Target, dephospho-CoA kinase from Deferribacterales: MNIAISGKQCAGKSTLAEIISKHNGAKLCKVIDKIYQINKLLGVPRNRGFMQDLGESIRKYFGEDYFVKDLASRVKQSGCSFVTDDMRKQIEFDTLKSAGFTTIYVDADEGIRRKRAEKLGLDFREDHPAEKEIEQLRNQCDFVIENNGTLDELENKIVNILKLQNKTLKDC

Starting design, an 83-residue minibinder: SEYEEILKEAEEVIEEIAEMVREMIRSGMSKEDKALKKVIKQYAVLFLMLKEIEEKGEEDIELLKYLLEALKKVKKQLKELKQ

Co-folded model of the target and the binder:
């Protein structure tokens, strides 16, 4: 079973992905793994602005669906189960859904997400166009999980979803 | 074969460019430098083209020759920036 997670800033996407990985042995992955690979190869420190620029250059040449198709292909060839936490664009949702990914939207109240961002020292950007694009995925995902409470509550919610799916993750 | 020889040369140039970029960053050239950023973006596209050629296994020698020449151009541009 492959899982794609979306959600707004500081909703708990990476936390949920780690819980799934620990619970079922699914491998963690990113839609933009190729960008991380290139940065590592060139010794370029990670910088959000430059990574965005690089991604746009690659998409301009290879297509808007390049990264997500690359991820879907690697997942298919691996025979392992994967979880990704950076599904953001409509085309990414469409591609991963068509590839058989279970889609989960992690939701949390704006006030809670803002407090989490403050604790992490992050700039909270609720009105950014990218956040509005992500919000559109909420009603399209197979499941919505609200993460306004504790880690244990979040874990219980995802365990229940996995039981309802009656799926067995492949050991990696 | 001619294809395998050109592929090996392209892989060598890919690594040479990566080493040049790493050296330039280590010596203090900013990753925010406009000319260096442009070269890195060109390199990223060519690097991914080579990886797709290797993964597909289709032996398109004309595409591979084009890729090699583009990589040599990027290497030349990096040498000019280093001066």
């Amino acid at each position: 079973m492959n899982i794609a997670i979306s959600g707004k800033q500081c909703a708990g996407k990476s936390t949920l992905a780690e819980i799934i990985s620990k619970h079922n042995g699914a491998k963690l992955c990113k839609v933009i793994d190729k960008i991380y690979q290139i940065n590592k190869l060139l010794g370029v420190p990670r910088n959000r602005g430059f990574m965005q620029d690089l991604g746009e250059s690659i998409r301009k040449y290879f297509g808007e669906d390049y990264f997500v198709k690359d991820l879907a292909s690697r997942v298919k060839q691996s025979g392992c189960s994967f979880v990704t936490d950076d599904m953001r664009k409509q085309i990414e949702f469409d591609t991963l859904k068509s590839a058989g990914f279970t889609t989960i939207y992690v939701d949390a109240d704006e006030g809670i997400r803002r407090k989490r961002a403050e604790k992490l020292g992050l700039d909270f950007r609720e009105d950014h166009p990218a956040e509005k694009e992500i919000e559109q995925l909420r009603n399209q995902c197979d499941f919505v999980i609200e993460n306004n409470g504790t880690l244990d509550e979040l874990e219980n919610k995802i365990v229940n979803i996995l039981k309802l799916q009656n799926k067995t993750l492949k050991d990696c | 074969s001619e294809y395998e020889e050109i592929l090996k040369e392209a892989e060598e140039v890919i690594e040479e460019i990566a080493e040049m970029v790493r050296e330039m960053i280590r010596s203090g050239m900013s990753k925010e430098d406009k000319a260096l950023k442009k070269v890195i973006k060109q390199y990223a596209v060519l690097f991914l083209m080579l990886k797709e050629i290797e993964e597909k296994g289709e032996e398109d020698i004309e595409l591979l020759k084009y890729l090699l020449e583009a990589l040599k151009k990027v290497k030349k541009q990096l040498k000019e920036l280093k001066q």

The site was a largely hydrophobic, helical surface. At one end, the target's Leu41, Leu42 and adjoining loop met the binder's first helix and the loop after it. The binder's second helix ran across target Phe50, Leu54 and Ile38, past the acidic Asp53, to an aromatic cluster of Tyr61, Phe62 and Tyr66. All structures and binding effects here came from computation, not measurement. Each mutant was compared with its parent sequence, the best design up to that point.

## Mutant 1: p.Arg22Glu + p.Ile40Leu

Binder Arg22, in the first helix, hydrogen-bonded to the backbone of target Leu41 and touched Leu42. Binder Ile40, in the second, rested on target Leu42 and Phe50. With both replaced, predicted binding was greatly weakened. No reliable complex emerged, so the new contacts were unknown and neither replacement could be singled out.

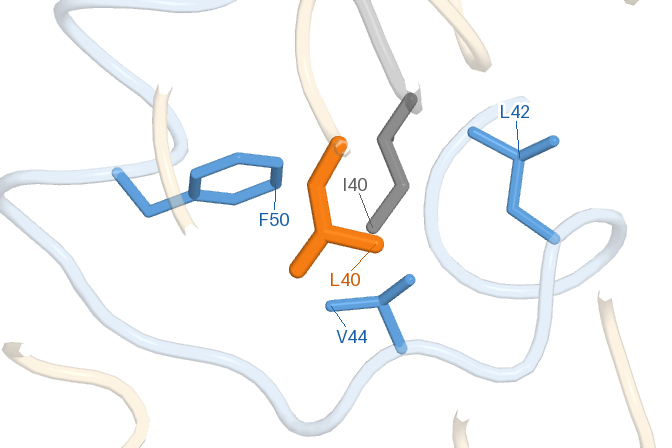
The p.Ile40Leu replacement, with the old side chain gray, the new one orange, and target Leu42, Val44 and Phe50 blue. Throughout, dashed lines are the polar contacts of just the one model drawn; some don't hold up in repeat predictions, and the text doesn't count them.

## Mutant 2: p.Lys41Asn + p.Phe47Val

On the binder's second helix, Lys41 lay against target Asp53 and Ser57, and Phe47 covered target Ile38 and Leu41. This variant was predicted to be a far worse binder than the parent sequence and could not be placed with confidence. Losing a positive charge, a broad hydrophobic ring or both may have been responsible.

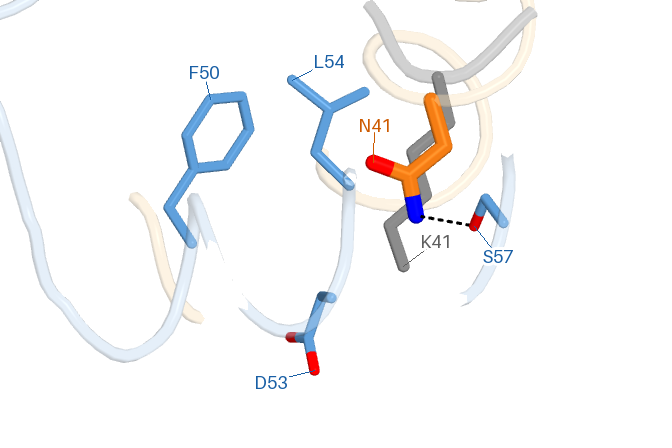
The p.Lys41Asn replacement with target Phe50, Asp53, Leu54 and Ser57.

## Mutant 3: p.Lys41Ile

The binder was altered only at Lys41, the neighbor of target Asp53 and Ser57. Its modelled grip loosened sharply. Isoleucine touched target Phe50, Asp53 and Leu54, but binder Ala18, Val21 and Arg22 each lost a contact with target Leu41 or Leu42. A branched, uncharged side chain probably suited this polar edge poorly and shifted the binder.

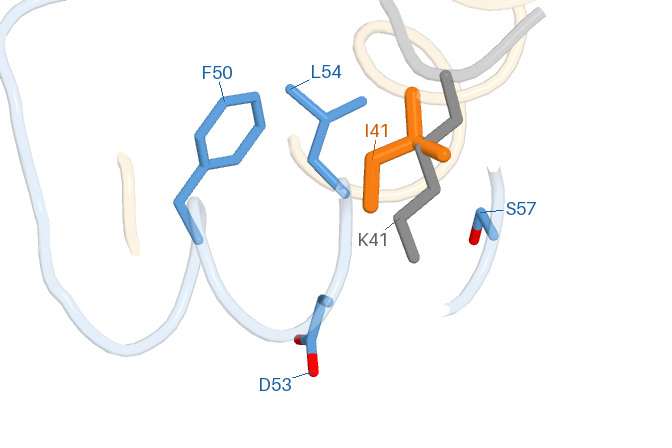
The p.Lys41Ile replacement with target Phe50, Asp53, Leu54 and Ser57.

## Mutant 4: p.Ile40Met

Methionine replaced binder Ile40, which had sat against target Leu42 and Phe50. Computed binding fell far below that of the parent sequence. Methionine kept both partners and reached target Val44, but binder Ile25 lost that valine, and binder Ala18 and Tyr43 lost target Leu41. The longer chain seemed to gain its reach at its neighbors' expense.

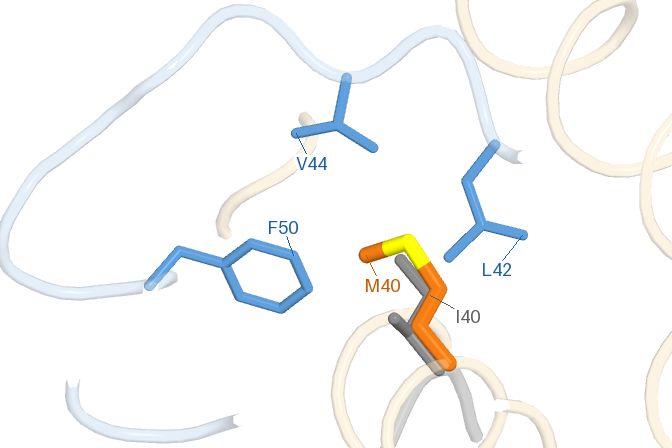
The p.Ile40Met replacement with target Leu42, Val44 and Phe50.

## Mutant 5: p.Ala18Leu + p.Glu52Leu

Binder Ala18, in the first helix, touched target Leu41, while binder Glu52, in the second, only grazed target Phe62 and Tyr66. The variant was a much worse predicted binder, with no dependable bound arrangement. Crowding at the alanine's position was plausible, but this pair could not separate the two effects.

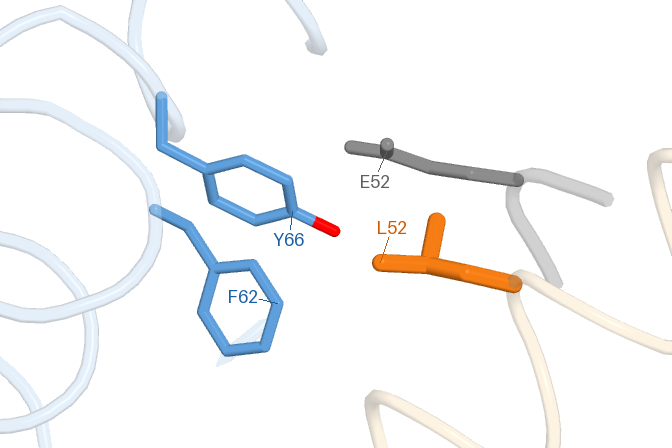
The p.Glu52Leu replacement with target Phe62 and Tyr66.

## Mutant 6: p.Ala18Gly + p.Lys37Ile

The binder was altered at Ala18, against target Leu41, and at second-helix Lys37, against target Phe50. Its predicted hold became far looser, and its placement was uncertain. Glycine removed a methyl group and isoleucine removed a flexible, charged chain, and either loss could have mattered.

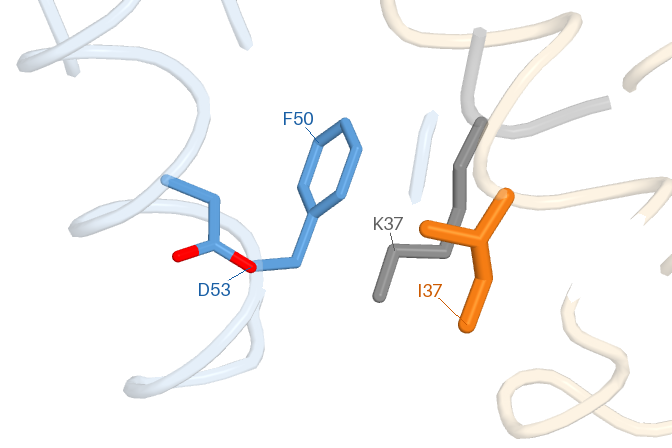
The p.Lys37Ile replacement with target Phe50 and Asp53.

## Mutant 7: p.Ala44Arg

Binder Ala44 faced target Ile38 and Leu54 from the second helix, in the middle of the interface. With arginine there, predicted binding was greatly weakened. No convincing complex was found, probably because this hydrophobic spot offered little room for a large side chain and no partner for a buried charge.

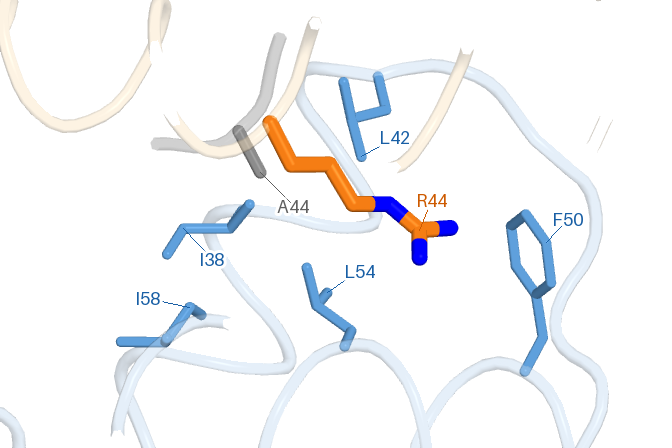
The p.Ala44Arg replacement with target Ile38, Leu42, Phe50, Leu54 and Ile58.

## Mutant 8: p.Ile25Val + p.Leu68Lys

Ile25, in the binder's first helix, touched target Val44, whereas Leu68, in its third, had no lasting target contact. The variant was predicted to bind about as well as the parent sequence, which was retained. Valine only brushed the target from Leu42 to Pro45, and lysine found no steady partner, suggesting that the isoleucine's contact was dispensable.

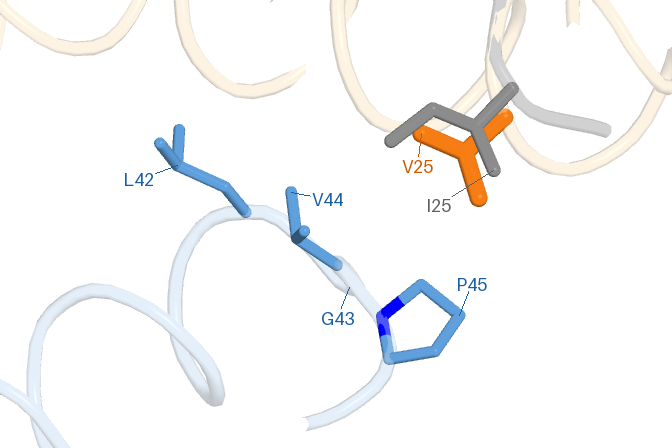
The p.Ile25Val replacement with target Leu42, Gly43, Val44 and Pro45.

## Mutant 9: p.Arg22Lys + p.Glu52Arg

The binder was altered at Arg22, which bonded to the backbone of target Leu41 and touched Leu42, and at Glu52, which skimmed target Phe62 and Tyr66. Its computed grip loosened. Lysine still touched target Leu42 but lacked the hydrogen bond, the new arginine met target Phe62, and binder Ala44 lost target Leu54. The missing bond was a plausible cause, though neither replacement was tested alone.

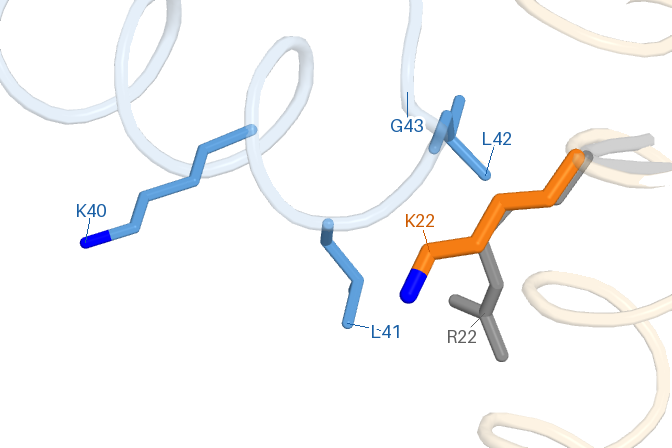
The p.Arg22Lys replacement with target Lys40, Leu41, Leu42 and Gly43.

## Mutant 10: p.Val21Tyr + p.Lys41Arg

Binder Val21 met target Leu42 from the first helix, and binder Lys41 lay along target Asp53 and Ser57. Replacing them weakened predicted binding. Both new residues kept those partners, with tyrosine adding target Val44 and arginine a salt bridge to target Asp53. However, binder Ile25, Lys37 and Ala44 lost target Val44, Phe50 and Leu54, respectively, so the extra bulk may have disturbed the surrounding fit.

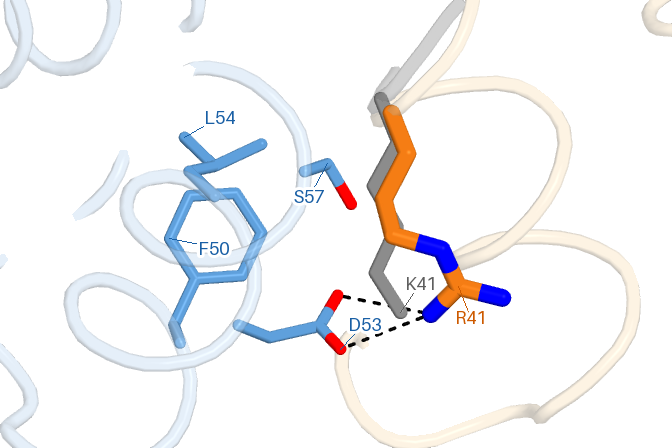
The p.Lys41Arg replacement with target Phe50, Asp53, Leu54 and Ser57.

## Mutant 11: p.Lys37Arg

Binder Lys37 had leaned on the ring of target Phe50. The arginine variant was a better predicted binder and became the parent sequence. Arginine kept that contact, and binder Lys41 now also reached target Leu54. The flat guanidinium group may have suited an aromatic neighbor while preserving positive charge near target Asp53, although the contacts changed too little to settle the explanation.

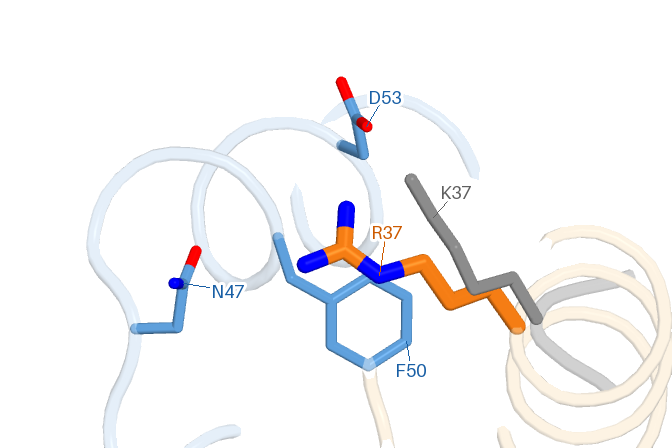
The p.Lys37Arg replacement with target Asn47, Phe50 and Asp53.

## Mutant 12: p.Lys31Val + p.Leu68Lys

The binder was altered at loop residue Lys31, which in this parent sequence touched target Pro45, and at Leu68, which had no steady target partner. Its modelled grip tightened, and both replacements were carried forward. Valine settled against target Val44, Asn47 and Phe50, while binder Ile25 lost target Val44 and binder Lys68 made no lasting contact. Compact hydrophobic packing by the loop was the likelier explanation, but the valine was never tested alone.

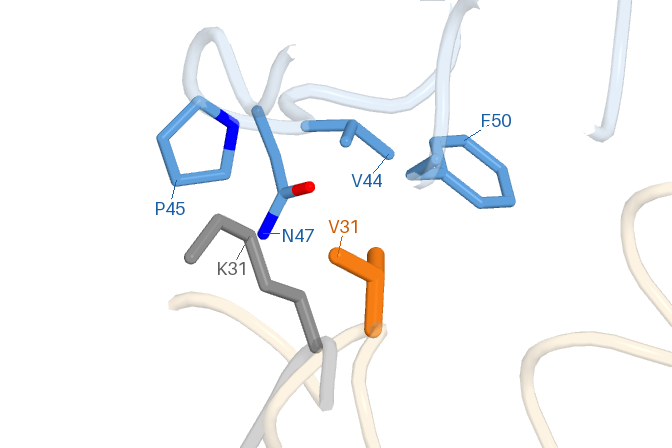
The p.Lys31Val replacement with target Val44, Pro45, Asn47 and Phe50.

## Mutant 13: p.Ala18Leu

Leucine again replaced binder Ala18, the neighbor of target Leu41, this time alone. Predicted binding was much weaker than for the parent sequence. The leucine touched target Leu42 instead, while binder Arg22 lost that residue and binder Tyr43 lost target Leu41. The larger side chain apparently did not fit where the helices approached closely.

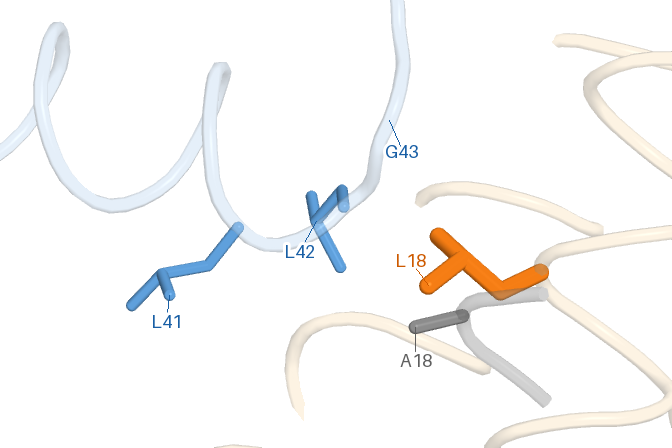
The p.Ala18Leu replacement with target Leu41, Leu42 and Gly43.

## Mutant 14: p.Ala18Gly

This replacement removed the methyl group that binder Ala18 presented to target Leu41. The variant was computed to be a far worse binder. Glycine scarcely reached target Leu42, binder Val21 and Arg22 lost that leucine, and the arginine gave up its backbone hydrogen bond and touched target Gly43. Alanine thus seemed to offer just enough bulk, and probably steadied the helix better than glycine.

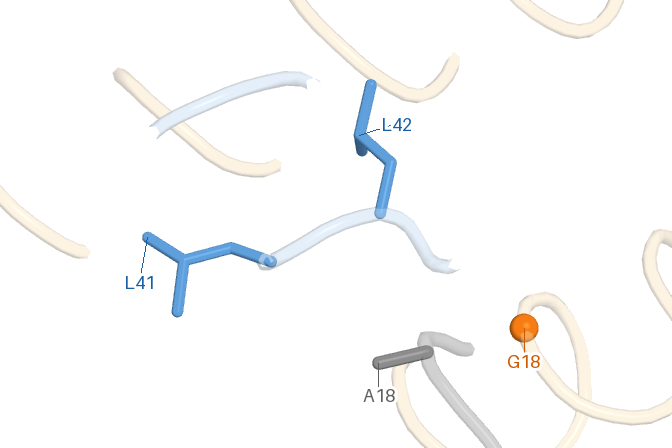
The p.Ala18Gly replacement with target Leu41 and Leu42.

## Mutant 15: p.Val45Leu

The binder was altered at second-helix Val45, which rested on target Tyr61 and Phe62. Its predicted grip stayed about as it was, and the parent sequence was kept. Leucine touched the same rings. Gains elsewhere, such as binder Tyr43 on target Ile38, may have offset losses, such as binder Ala18 on target Leu41.

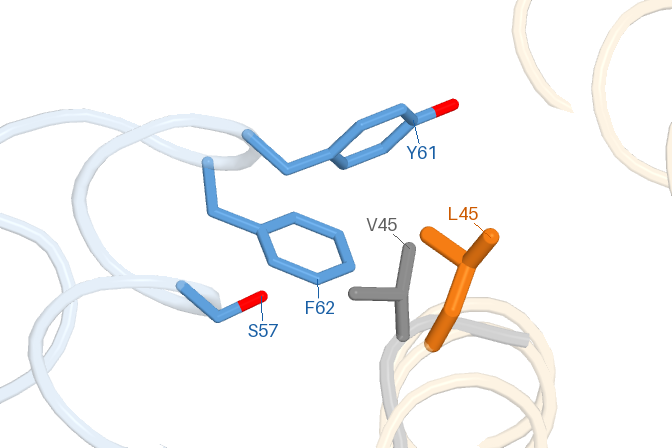
The p.Val45Leu replacement with target Ser57, Tyr61 and Phe62.

## Mutant 16: p.Val31Tyr + p.Ala44Phe

Binder Val31 touched target Val44, Asn47 and Phe50, and binder Ala44 touched target Ile38. With aromatic rings at both positions, modelled binding dropped steeply. Tyrosine hydrogen-bonded to the backbone of target Pro45, and phenylalanine spread over target Ile38, Leu42, Val44, Phe50 and Leu54. Yet binder Ala18 and Val21 lost their partners, and binder Arg22 moved its hydrogen bond to target Leu42. One or both rings probably displaced the first helix.

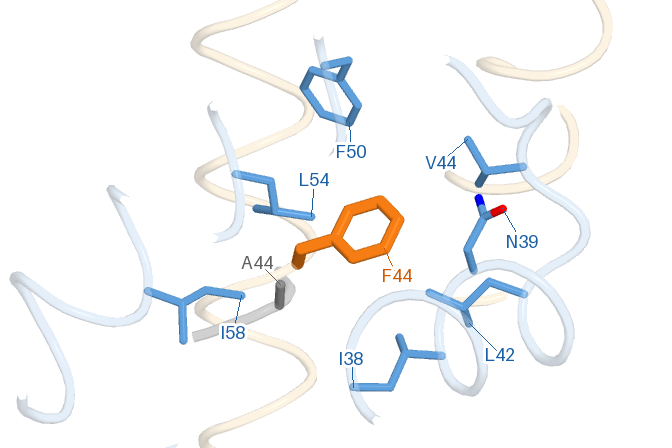
The p.Ala44Phe replacement with target residues including Ile38, Leu42, Val44, Phe50 and Leu54.

## Mutant 17: p.Val21Ile + p.Ile40Leu

Binder Val21 and Ile40 both pressed on target Leu42, the latter also on target Phe50. The variant was expected to bind far worse than the parent sequence. The new isoleucine made only glancing contact, the leucine lay on target Val44 and Phe50, and binder Ala18 and Arg22 lost their hold on target Leu41 and Leu42. Even conservative replacements seemed able to unseat the first helix.

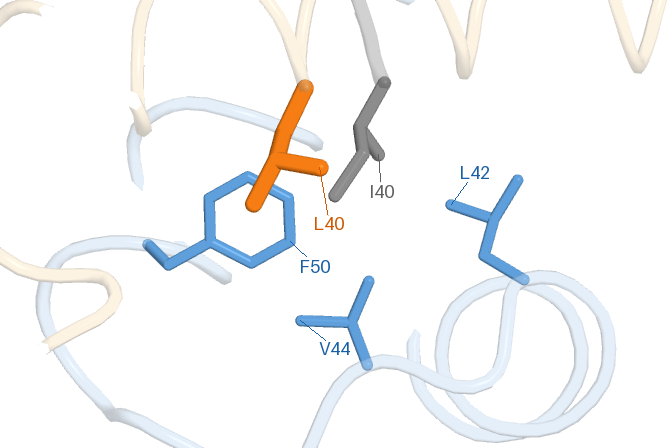
The p.Ile40Leu replacement in the double mutant, with target Leu42, Val44 and Phe50.

## Mutant 18: p.Ile40Leu

The binder was altered only at Ile40, against target Leu42 and Phe50. Its computed grip was essentially unchanged, and the parent sequence stayed. Leucine kept only target Phe50. Binder Arg37 gained a hydrogen bond to the backbone of target Gly49, while binder Lys41 lost a salt bridge to target Asp53 and binder Val45 lost target Phe62. This tolerance implicated p.Val21Ile, alone or in combination, in the previous mutant's decline.

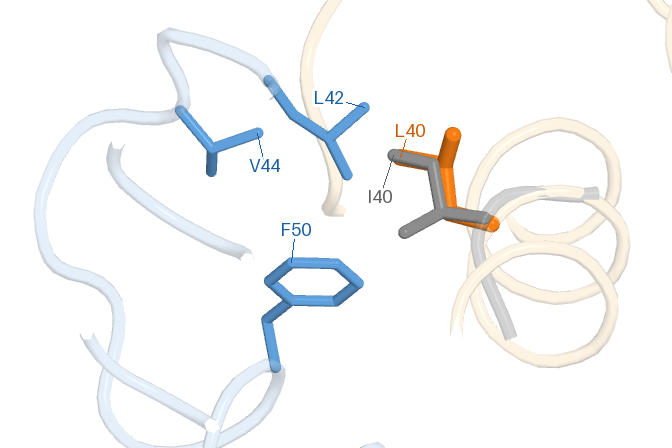
The p.Ile40Leu replacement alone, with target Leu42, Val44 and Phe50.

## The final design and the target's preferences

The best design was mutant 12, carrying p.Lys31Val + p.Lys37Arg + p.Leu68Lys. It was predicted to bind better than the starting design, and its interface was modelled with confidence.

Final sequence: SEYEEILKEAEEVIEEIAEMVREMIRSGMSVEDKALRKVIKQYAVLFLMLKEIEEKGEEDIELLKYLKEALKKVKKQLKELKQ

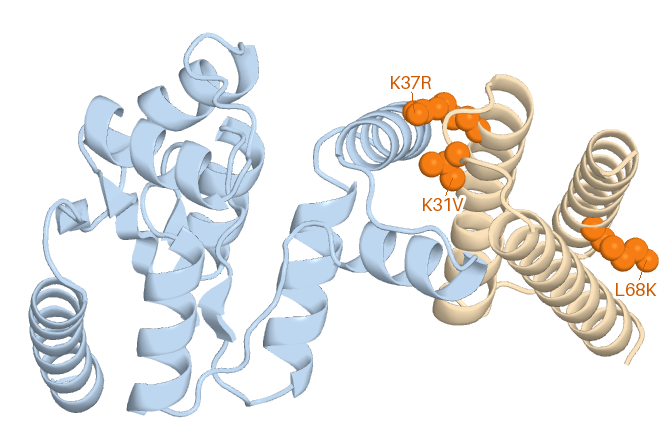
The whole final complex, with the target pale blue, the binder pale orange and side chains that differ from the start as orange spheres.

The predictions favored a close hydrophobic fit around target Leu41 and Leu42, supplied by binder Ala18, Val21 and Ile40, with binder Arg22 hydrogen-bonding to the target backbone. Binder position 18 did best with alanine, and position 40 tolerated leucine but not methionine. Further along the binder, they favored a small Ala44 facing target Ile38, and valine or leucine at 45 against target Tyr61 and Phe62. Binder Tyr43, Phe47, Leu48 and Met49 completed this hydrophobic face, though none was varied alone.

Around target Phe50 and Asp53, the favored binder had a compact valine at 31, arginine at 37 and lysine at 41. In the final model, both basic residues formed salt bridges with target Asp53, and binder Glu32 hydrogen-bonded to target Asn47.

The predictions argued against bulk at binder positions 18 and 44, glycine at 18 and isoleucine at 41. Less directly, they also argued against enlarging binder Val21 or replacing Arg22. Above all, they disfavored gaining local contacts at the cost of the first helix's seat on target Leu41 and Leu42.